Engineer: The target is an anti-sigma factor antagonist from Micromonosporaceae: MSRLVPDQEPLVVEVADSVVTVRGDLDFPCAEALRVALTSALDRDPATLTVDVERLTFIDSTGLAVLVYAWQRGQEAGVPVVLRSVPRFLTSILDITGVGELMARPAGATTAASA

The starting binder is a nanobody, numbered sequentially along its chain: QLQLVESGGGLVQAGGSLRLSCTASGFGEVMGWFRQGPGKEREFVASIDLIGININYADSVKGRFTISRDNAKNTLYLQMNSLKSEDTAVYYCAATQFFDSGDSSSEEAYDYWGKGTRVTVSS

Predicted structure:
């Protein structure tokens, strides 16, 4: 089984203050650029990091892992990482995977696995 | 650092069932179960990706074992039904944060490992 290869849209990542805007296809191998941008934005210790996904057109498991990784780094730093303008296809993926529920947790509420 | 802690192992009669859990201190893109029986090399059991589309099983467990994950709780599960004596092993939880399109049935794909939980299936 393989998925149909969608029309490729290059990933564009733009950073303005504490808002990272993502446009195009977020998949392997281009997800690394977003991971670096989100990590750098978090290192500046913003009050909130917003990821605007209005123009996101596709996401695979690697792309989703980058968003969750950034969220987890935010949790460790007490910085909320939130998605803005979530398109319908991504809402469905977030619901089915449980990632939406995970990412809705308040920042600084560390995992129950902490001692 | 991603820490993985397995639980749910124990002694069970052949034909019985057990459910293993693995609590992770964070997420992994691909998570899996491996096992090592007495005097054997560690072998792949099952794997699942973050979206739940790519799920793989070893032939020896297909139809009897079910892998699942709860991303909201950072927990991986292995439901083991119709257990056989050859399922006796230490079961290991494994994870990688970013999967690079390698082979999810290979130990080399995984960066983080738990200490394992023992399952003994008696005749």
């Amino acid at each position: 089984m393989s998925r149909l290869v969608p029309d490729q849209e290059p990933l564009v990542v733009e950073v303005a203050d504490s808002v990272v805007t993502v446009r195009g296809d977020l998949d392997f191998p281009c997800a690394e650029a977003l991971r670096v941008a989100l990590t750098s934005a978090l290192d500046r210790d913003p009050a909130t990091l917003t990821v605007d996904v209005e123009r996101l057109t596709f996401i695979d498991s690697t792309g989703l892992a980058v968003l969750v990784y950034a969220w987890q780094r935010g949790q460790e730093a007490g910085v909320p990482v939130v998605l803005r303008s979530v398109p319908r296809f991504l809402t469905s993926i977030l619901d089915i995977t449980g990632v939406g529920e995970l990412m809705a947790r308040p920042a600084g509420a560390t995992t129950a696995a902490s001692a | 650092q991603l820490q993985l802690v397995e639980s749910g192992g124990g002694l069970v009669q052949a034909g019985g069932s057990l459910r293993l859990s693995c609590t992770a201190s964070g997420f992994g893109e691909v998570m899996g179960w491996f096992r090592q029986g007495p005097g054997k090399e560690r072998e792949f059991v099952a794997s699942i990706d973050l979206i739940g589309i790519n799920i793989n099983y070893a032939d020896s467990v297909k139809g009897r074992f079910t892998i699942s994950r709860d991303n909201a709780k950072n927990t991986l599960y292995l439901q083991m039904n119709s257990l056989k004596s050859e399922d006796t092993a230490v079961y290991y939880c494994a994870a990688t944060q970013f999967f690079d399109s390698g082979d999810s049935s290979s130990e080399e794909a995984y960066d983080y490992w738990g200490k394992g939980t023992r399952v003994t299936v008696s005749s």

How does it sit?

Analyst: Every structure and outcome here is computed, not measured. The binder lies mainly against the target helix that carries Ser61 through Tyr69. Binder Glu29 hydrogen-bonds to the side chain and backbone of target Thr62, while binder Asp49, Leu50 and Ile51 gather around target Ser61. Further along, binder Phe27 and Phe98 both rest on target Ala65 and Tyr69. Binder Asn71 and Ala72 add hydrogen bonds to target Thr97 and Arg105, respectively.

Engineer: The first trial combines E29D, L50F and I51L in the binder. What happens?

Analyst: Predicted affinity is much lower. The mutations shorten the acid that bonds to target Thr62, put a ring where leucine meets target Leu64 and Ala65, and reshape the side chain beside target Asp60. No reliable binding mode emerges, so their effects cannot be separated. The starting design remains the reference, the best so far, on which each trial builds.

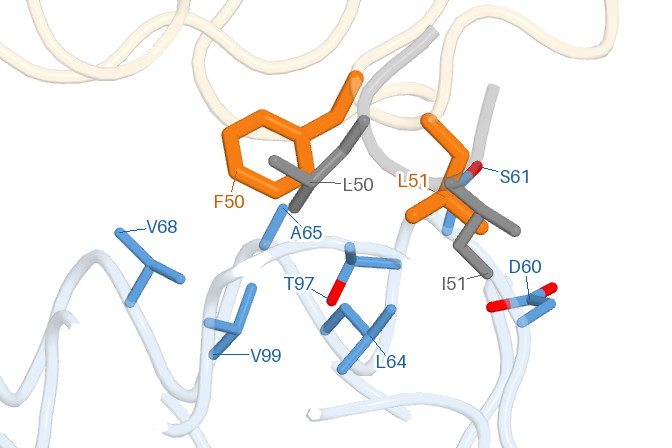
L50F and I51L near target Asp60, Ser61, Leu64 and Ala65, with old side chains gray, new ones orange and target residues blue. These views use one predicted model apiece and draw its polar contacts as dashes; a bond that most other predictions lack is treated as absent in the text.

Engineer: What about D49S?

Analyst: It gives far lower predicted affinity. Binder Asp49 lies against target Ser61, and with serine the binder's placement becomes uncertain. The carboxylate may help organize this part of the binder, but the contact alone does not explain so large a loss.

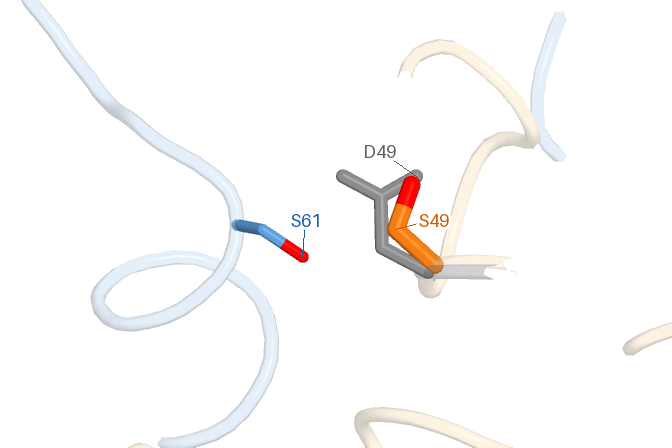
D49S beside target Ser61, with the variant laid onto the earlier design's pose.

Engineer: And I51L by itself?

Analyst: Predicted affinity is higher, and this becomes the reference. Leucine keeps isoleucine's contacts with target Asp60 and Ser61 but gives up target Thr97, while binder Glu29 gains a hydrogen bond to target Ser61. Moving the branch away from the backbone may let the binder settle better against the helix.

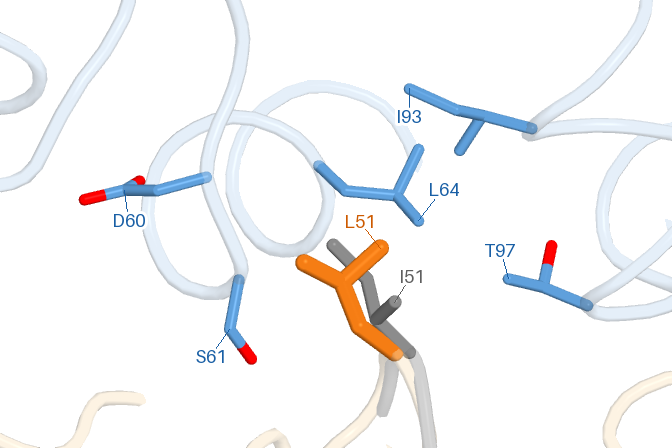
I51L among target Asp60, Ser61 and Thr97.

Engineer: How do L50I and T96V fare together?

Analyst: They raise predicted affinity, and both carry forward. Binder Leu50 touches target Leu64 and Ala65 and makes a backbone hydrogen bond to target Ser61. Isoleucine instead packs against Ser61 and Leu64 without that bond. Binder position 96 has no lasting target contact before or after. A better fit at position 50 is plausible, but so is an indirect effect of Val96.

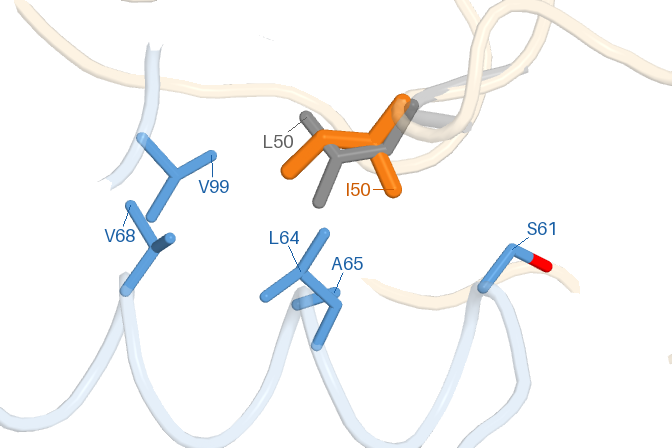
L50I near target Ser61, Leu64 and Ala65.

Engineer: What does I50H do?

Analyst: Predicted affinity falls sharply. Isoleucine's packing against target Ser61 and Leu64 gives way to an uncertain arrangement. A polar ring probably suits the surface around that leucine poorly.

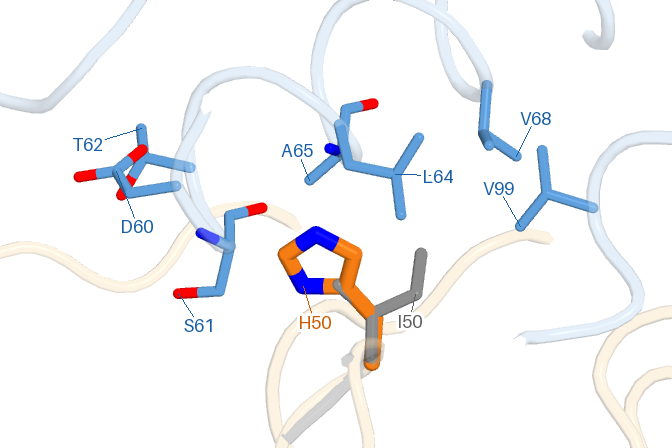
I50H overlaid on the earlier design's pose, near target Ser61, Leu64 and Val99.

Engineer: And E29M?

Analyst: The result is much lower predicted affinity, with no dependable placement of the binder. Methionine has similar reach to glutamate but lacks the carboxylate that accepts hydrogen bonds from target Ser61 and Thr62. Filling the space is apparently not enough.

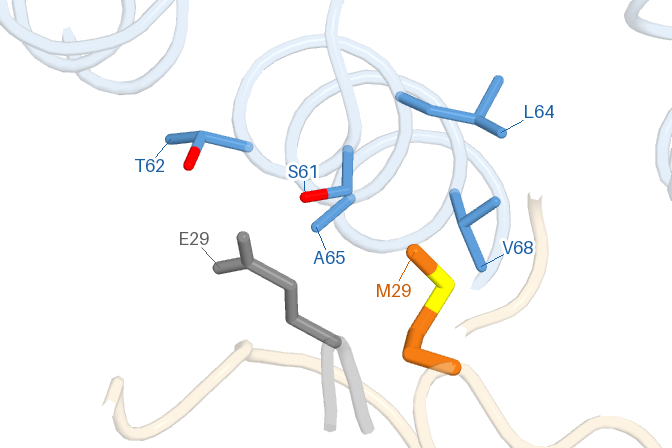
E29M beside target Ser61, Thr62 and Ala65.

Engineer: Suppose F27I, E29D and I50V come together.

Analyst: Predicted affinity is far lower. Binder Ile27 keeps target Val68 but trades Ala65 and Tyr69 for Leu102. Binder Asp29 still hydrogen-bonds to target Ser61 and Thr62, yet loses the bond to Thr62's backbone and the packing against that residue. Binder Val50 keeps isoleucine's partners. New contacts, from binder Gln97 to target Tyr69 and from binder Phe99's backbone to target Thr62, do not compensate. The shorter acid is a suspect, though no mutation is isolated.

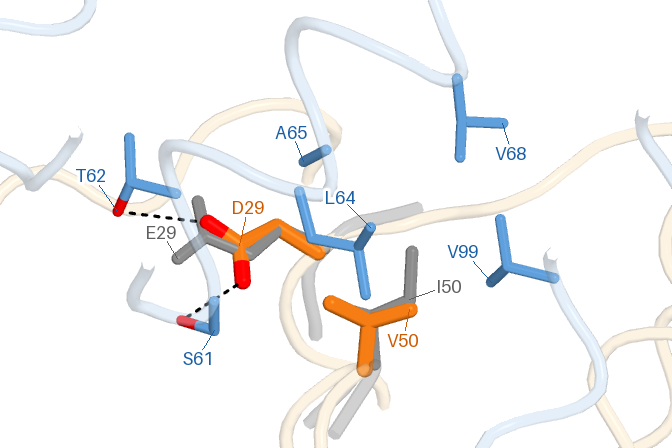
E29D and I50V near target Ser61, Thr62, Leu64 and Ala65.

Engineer: What comes of F27K with L51F?

Analyst: Much lower predicted affinity, and no well-defined complex. Lysine puts a charge where phenylalanine covers the largely nonpolar target Ala65, Val68 and Tyr69, while a ring at binder position 51 may crowd target Asp60 and Ser61. Either could be responsible.

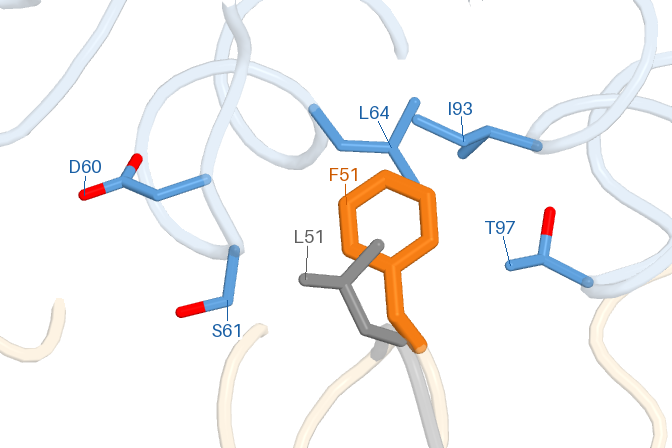
L51F laid onto the earlier design's pose, beside target Asp60, Ser61 and Ile93.

Engineer: How about L51K alone?

Analyst: That lowers predicted affinity greatly. Leucine rests against target Asp60 and Ser61, so lysine might seem to offer a salt bridge, but the binder has no convincing position. The site seems to favor compact nonpolar packing over an opposite charge.

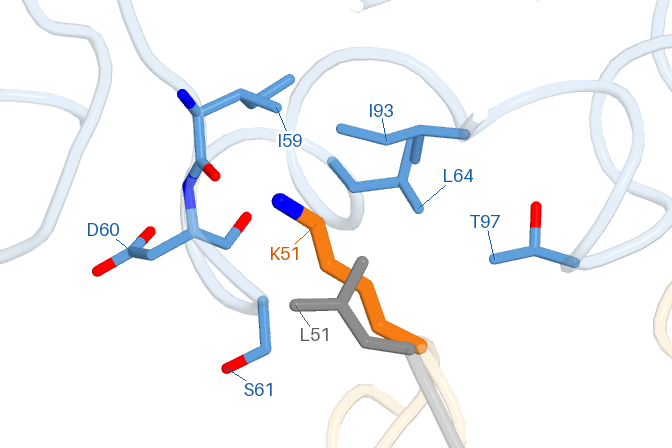
L51K superimposed on the earlier design's pose, near target Ile59, Asp60 and Ser61.

Engineer: And E29H with D103S?

Analyst: Predicted affinity is again much lower. Histidine keeps the hydrogen bond to target Ser61 and still touches target Thr62, but no longer bonds to it. Binder position 103 makes no steady contact either way. Binder Ile50 gains target Val99 and binder Gln97 gains target Tyr69, while binder Phe98 loses target Ala65. The missing Thr62 bonds are a likely cause, although D103S could contribute.

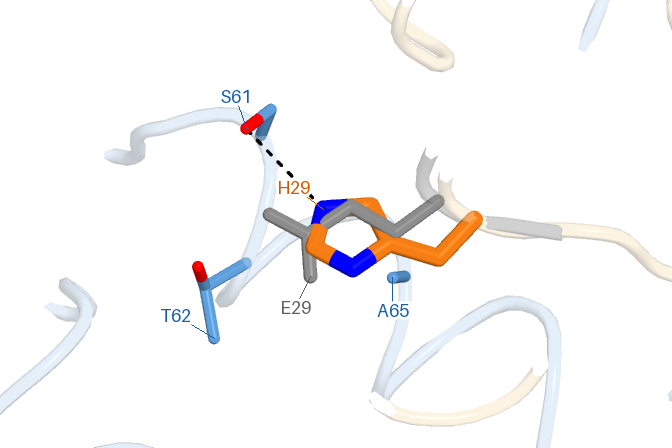
E29H next to target Ser61, Thr62 and Ala65.

Engineer: What happens with E29D and I50L?

Analyst: The pair has lower predicted affinity. Leucine restores the earlier backbone bond to target Ser61 and contact with target Ala65. Aspartate again misses the backbone of target Thr62, although binder Phe99 gains a backbone bond to that residue. Binder Asn71 also loses contact with target Val99. Either mutation may carry the cost.

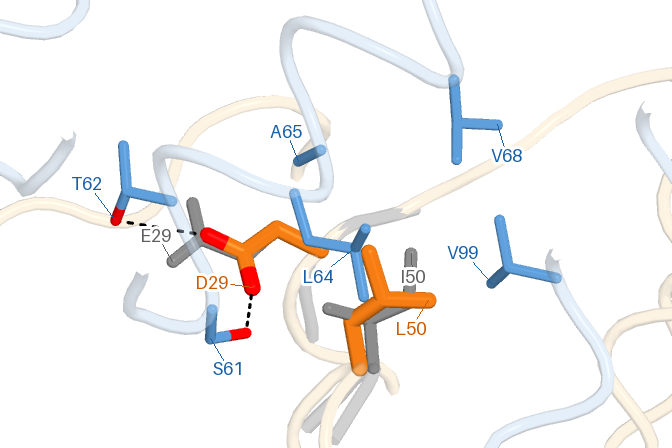
I50L and E29D around target Ser61, Thr62, Leu64 and Ala65.

Engineer: Take F27G, I50T and D100G.

Analyst: Predicted affinity drops steeply, and the binding geometry is unresolved. F27G removes the ring lying on the target helix, and I50T brings a hydroxyl near target Leu64. Binder Asp100 only grazes target Phe28 beforehand. Lost hydrophobic packing and looser loops from the glycines could both matter.

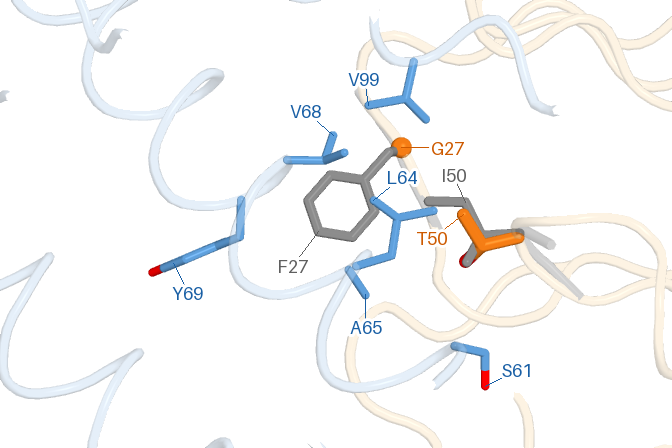
I50T and F27G placed on the earlier design's pose, near target Leu64, Val68 and Tyr69.

Engineer: What does L51S give?

Analyst: Far lower predicted affinity, with no trustworthy placement. Serine is probably too small and polar to replace leucine against target Asp60 and Ser61. Together with the lysine result, this suggests that a position can need a hydrophobic side chain even when its contact partners are polar.

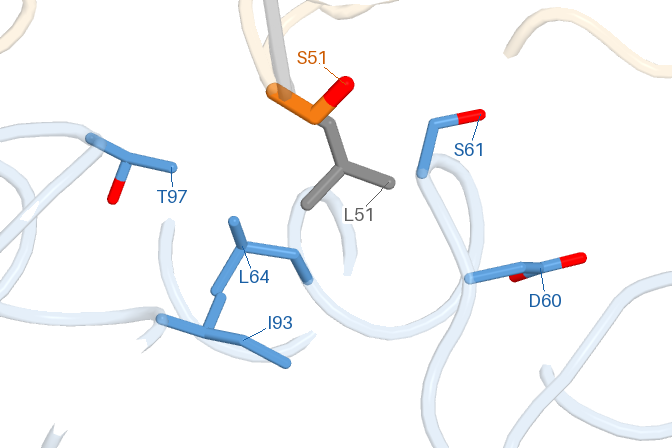
L51S overlaid on the earlier design's pose, beside target Asp60, Ser61 and Leu64.

Engineer: And E29T with S101M?

Analyst: These leave predicted affinity much lower. Threonine loses glutamate's hydrogen bonds and merely brushes target Ala65, while binder position 101 hardly reaches target Phe28 with either side chain. Binder Asp49 gains a hydrogen bond to target Ser61, and binder Phe99 meets target Ala31 and Glu32. Those gains seem unable to replace the glutamate, though its loss is not isolated here.

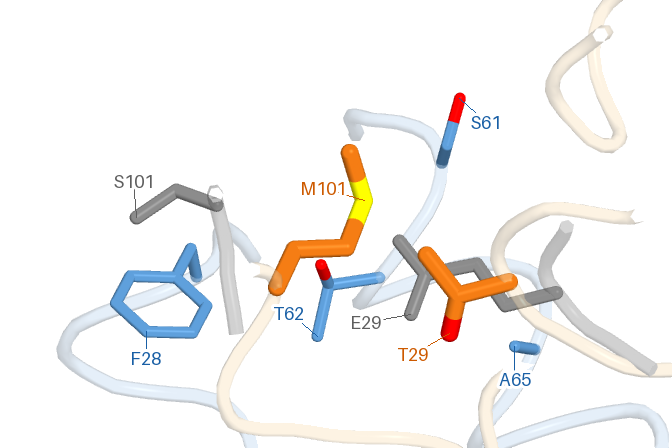
E29T and S101M with target Phe28, Ser61, Thr62 and Ala65.

Engineer: How about F27V, Q97L and F99L?

Analyst: Predicted affinity is higher, and all three enter the reference. Binder Val27 keeps only target Val68 of phenylalanine's partners. Binder Leu97 packs against target Tyr69, which glutamine only skims, and binder Leu99 loses phenylalanine's faint contacts with target Phe28 and Thr62. Binder Ile50 also gains target Val99. Leu97 may take over covering the tyrosine from Phe27, but the credit belongs to the combination.

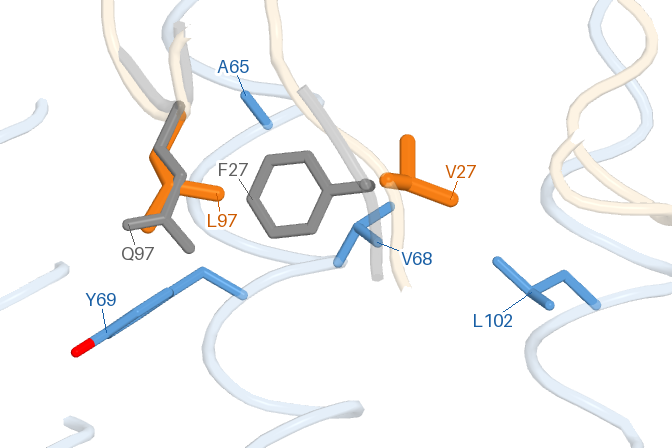
F27V and Q97L near target Ala65, Val68 and Tyr69.

Engineer: What follows from E29D, D49E and L97V?

Analyst: A large drop in predicted affinity. Binder Asp29 loses the bond to target Thr62's backbone, and the shorter binder Val97 scarcely reaches target Tyr69. Binder Glu49 still touches target Ser61, and binder Val27 gains a backbone hydrogen bond to target Gln72. Lost reach at positions 29 and 97 is a plausible cause, without clearing D49E.

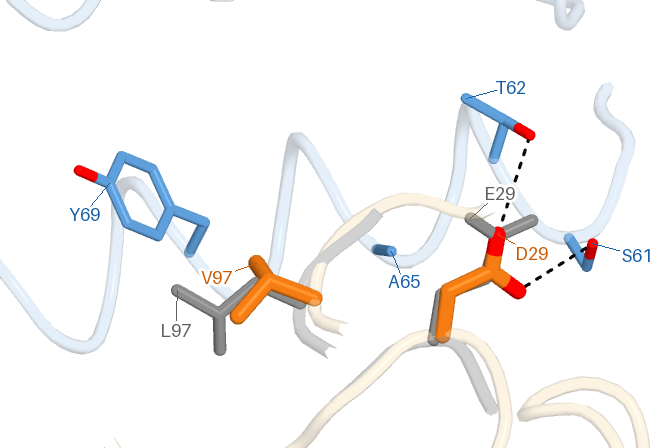
E29D and L97V beside target Ser61, Thr62 and Tyr69.

Engineer: And V27M with L51Y?

Analyst: Predicted affinity is far lower, and the binder cannot be placed with confidence. Both side chains grow, one at the contact with target Val68 and the other at target Asp60 and Ser61. Crowding at position 51 would fit the L51F trial, but neither ring appears as a lone mutation.

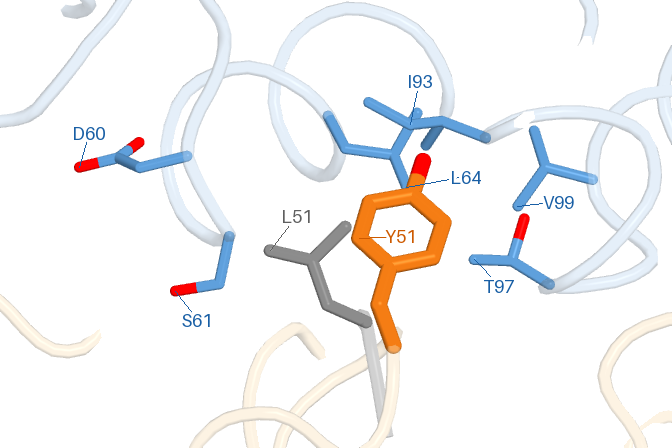
L51Y laid onto the earlier design's pose, near target Asp60, Ser61 and Thr97.

Engineer: Which design is best overall?

Analyst: The one carrying F27V, L50I, I51L, T96V, Q97L and F99L. Its predicted affinity is much higher than the starting design's, and its interface is modelled with confidence.

Its sequence is: QLQLVESGGGLVQAGGSLRLSCTASGVGEVMGWFRQGPGKEREFVASIDILGININYADSVKGRFTISRDNAKNTLYLQMNSLKSEDTAVYYCAAVLFLDSGDSSSEEAYDYWGKGTRVTVSS

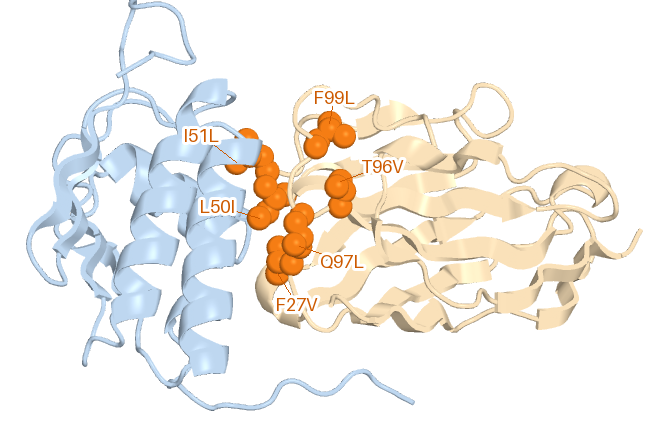
The final complex, with the target pale blue, the binder pale orange and side chains that differ from the start as orange spheres.

Engineer: What does this target want from a binder?

Analyst: The predictions favor glutamate at binder position 29, long enough to hydrogen-bond to target Ser61 and to both the side chain and backbone of target Thr62. Around that same serine they favor binder Asp49, Ile50 and Leu51, with the isoleucine also covering target Leu64, Val68 and Val99.

Further along the helix, the favored combination sets binder Val27 against target Val68 and binder Leu97 against target Tyr69. Binder Phe98 spans target Arg35, Ala65, Val66 and Tyr69, and binder Asn71 and Ala72 keep their hydrogen bonds, though no trial varies these three. Binder Asp100 rests on target Phe28.

The predictions disfavor replacing Glu29, trimming Asp49 to serine, and putting polar or charged side chains at binder positions 50 and 51. Aspartate at 29 and bulky aromatics at 50 or 51 also look unfavorable, although that evidence comes from combined mutations.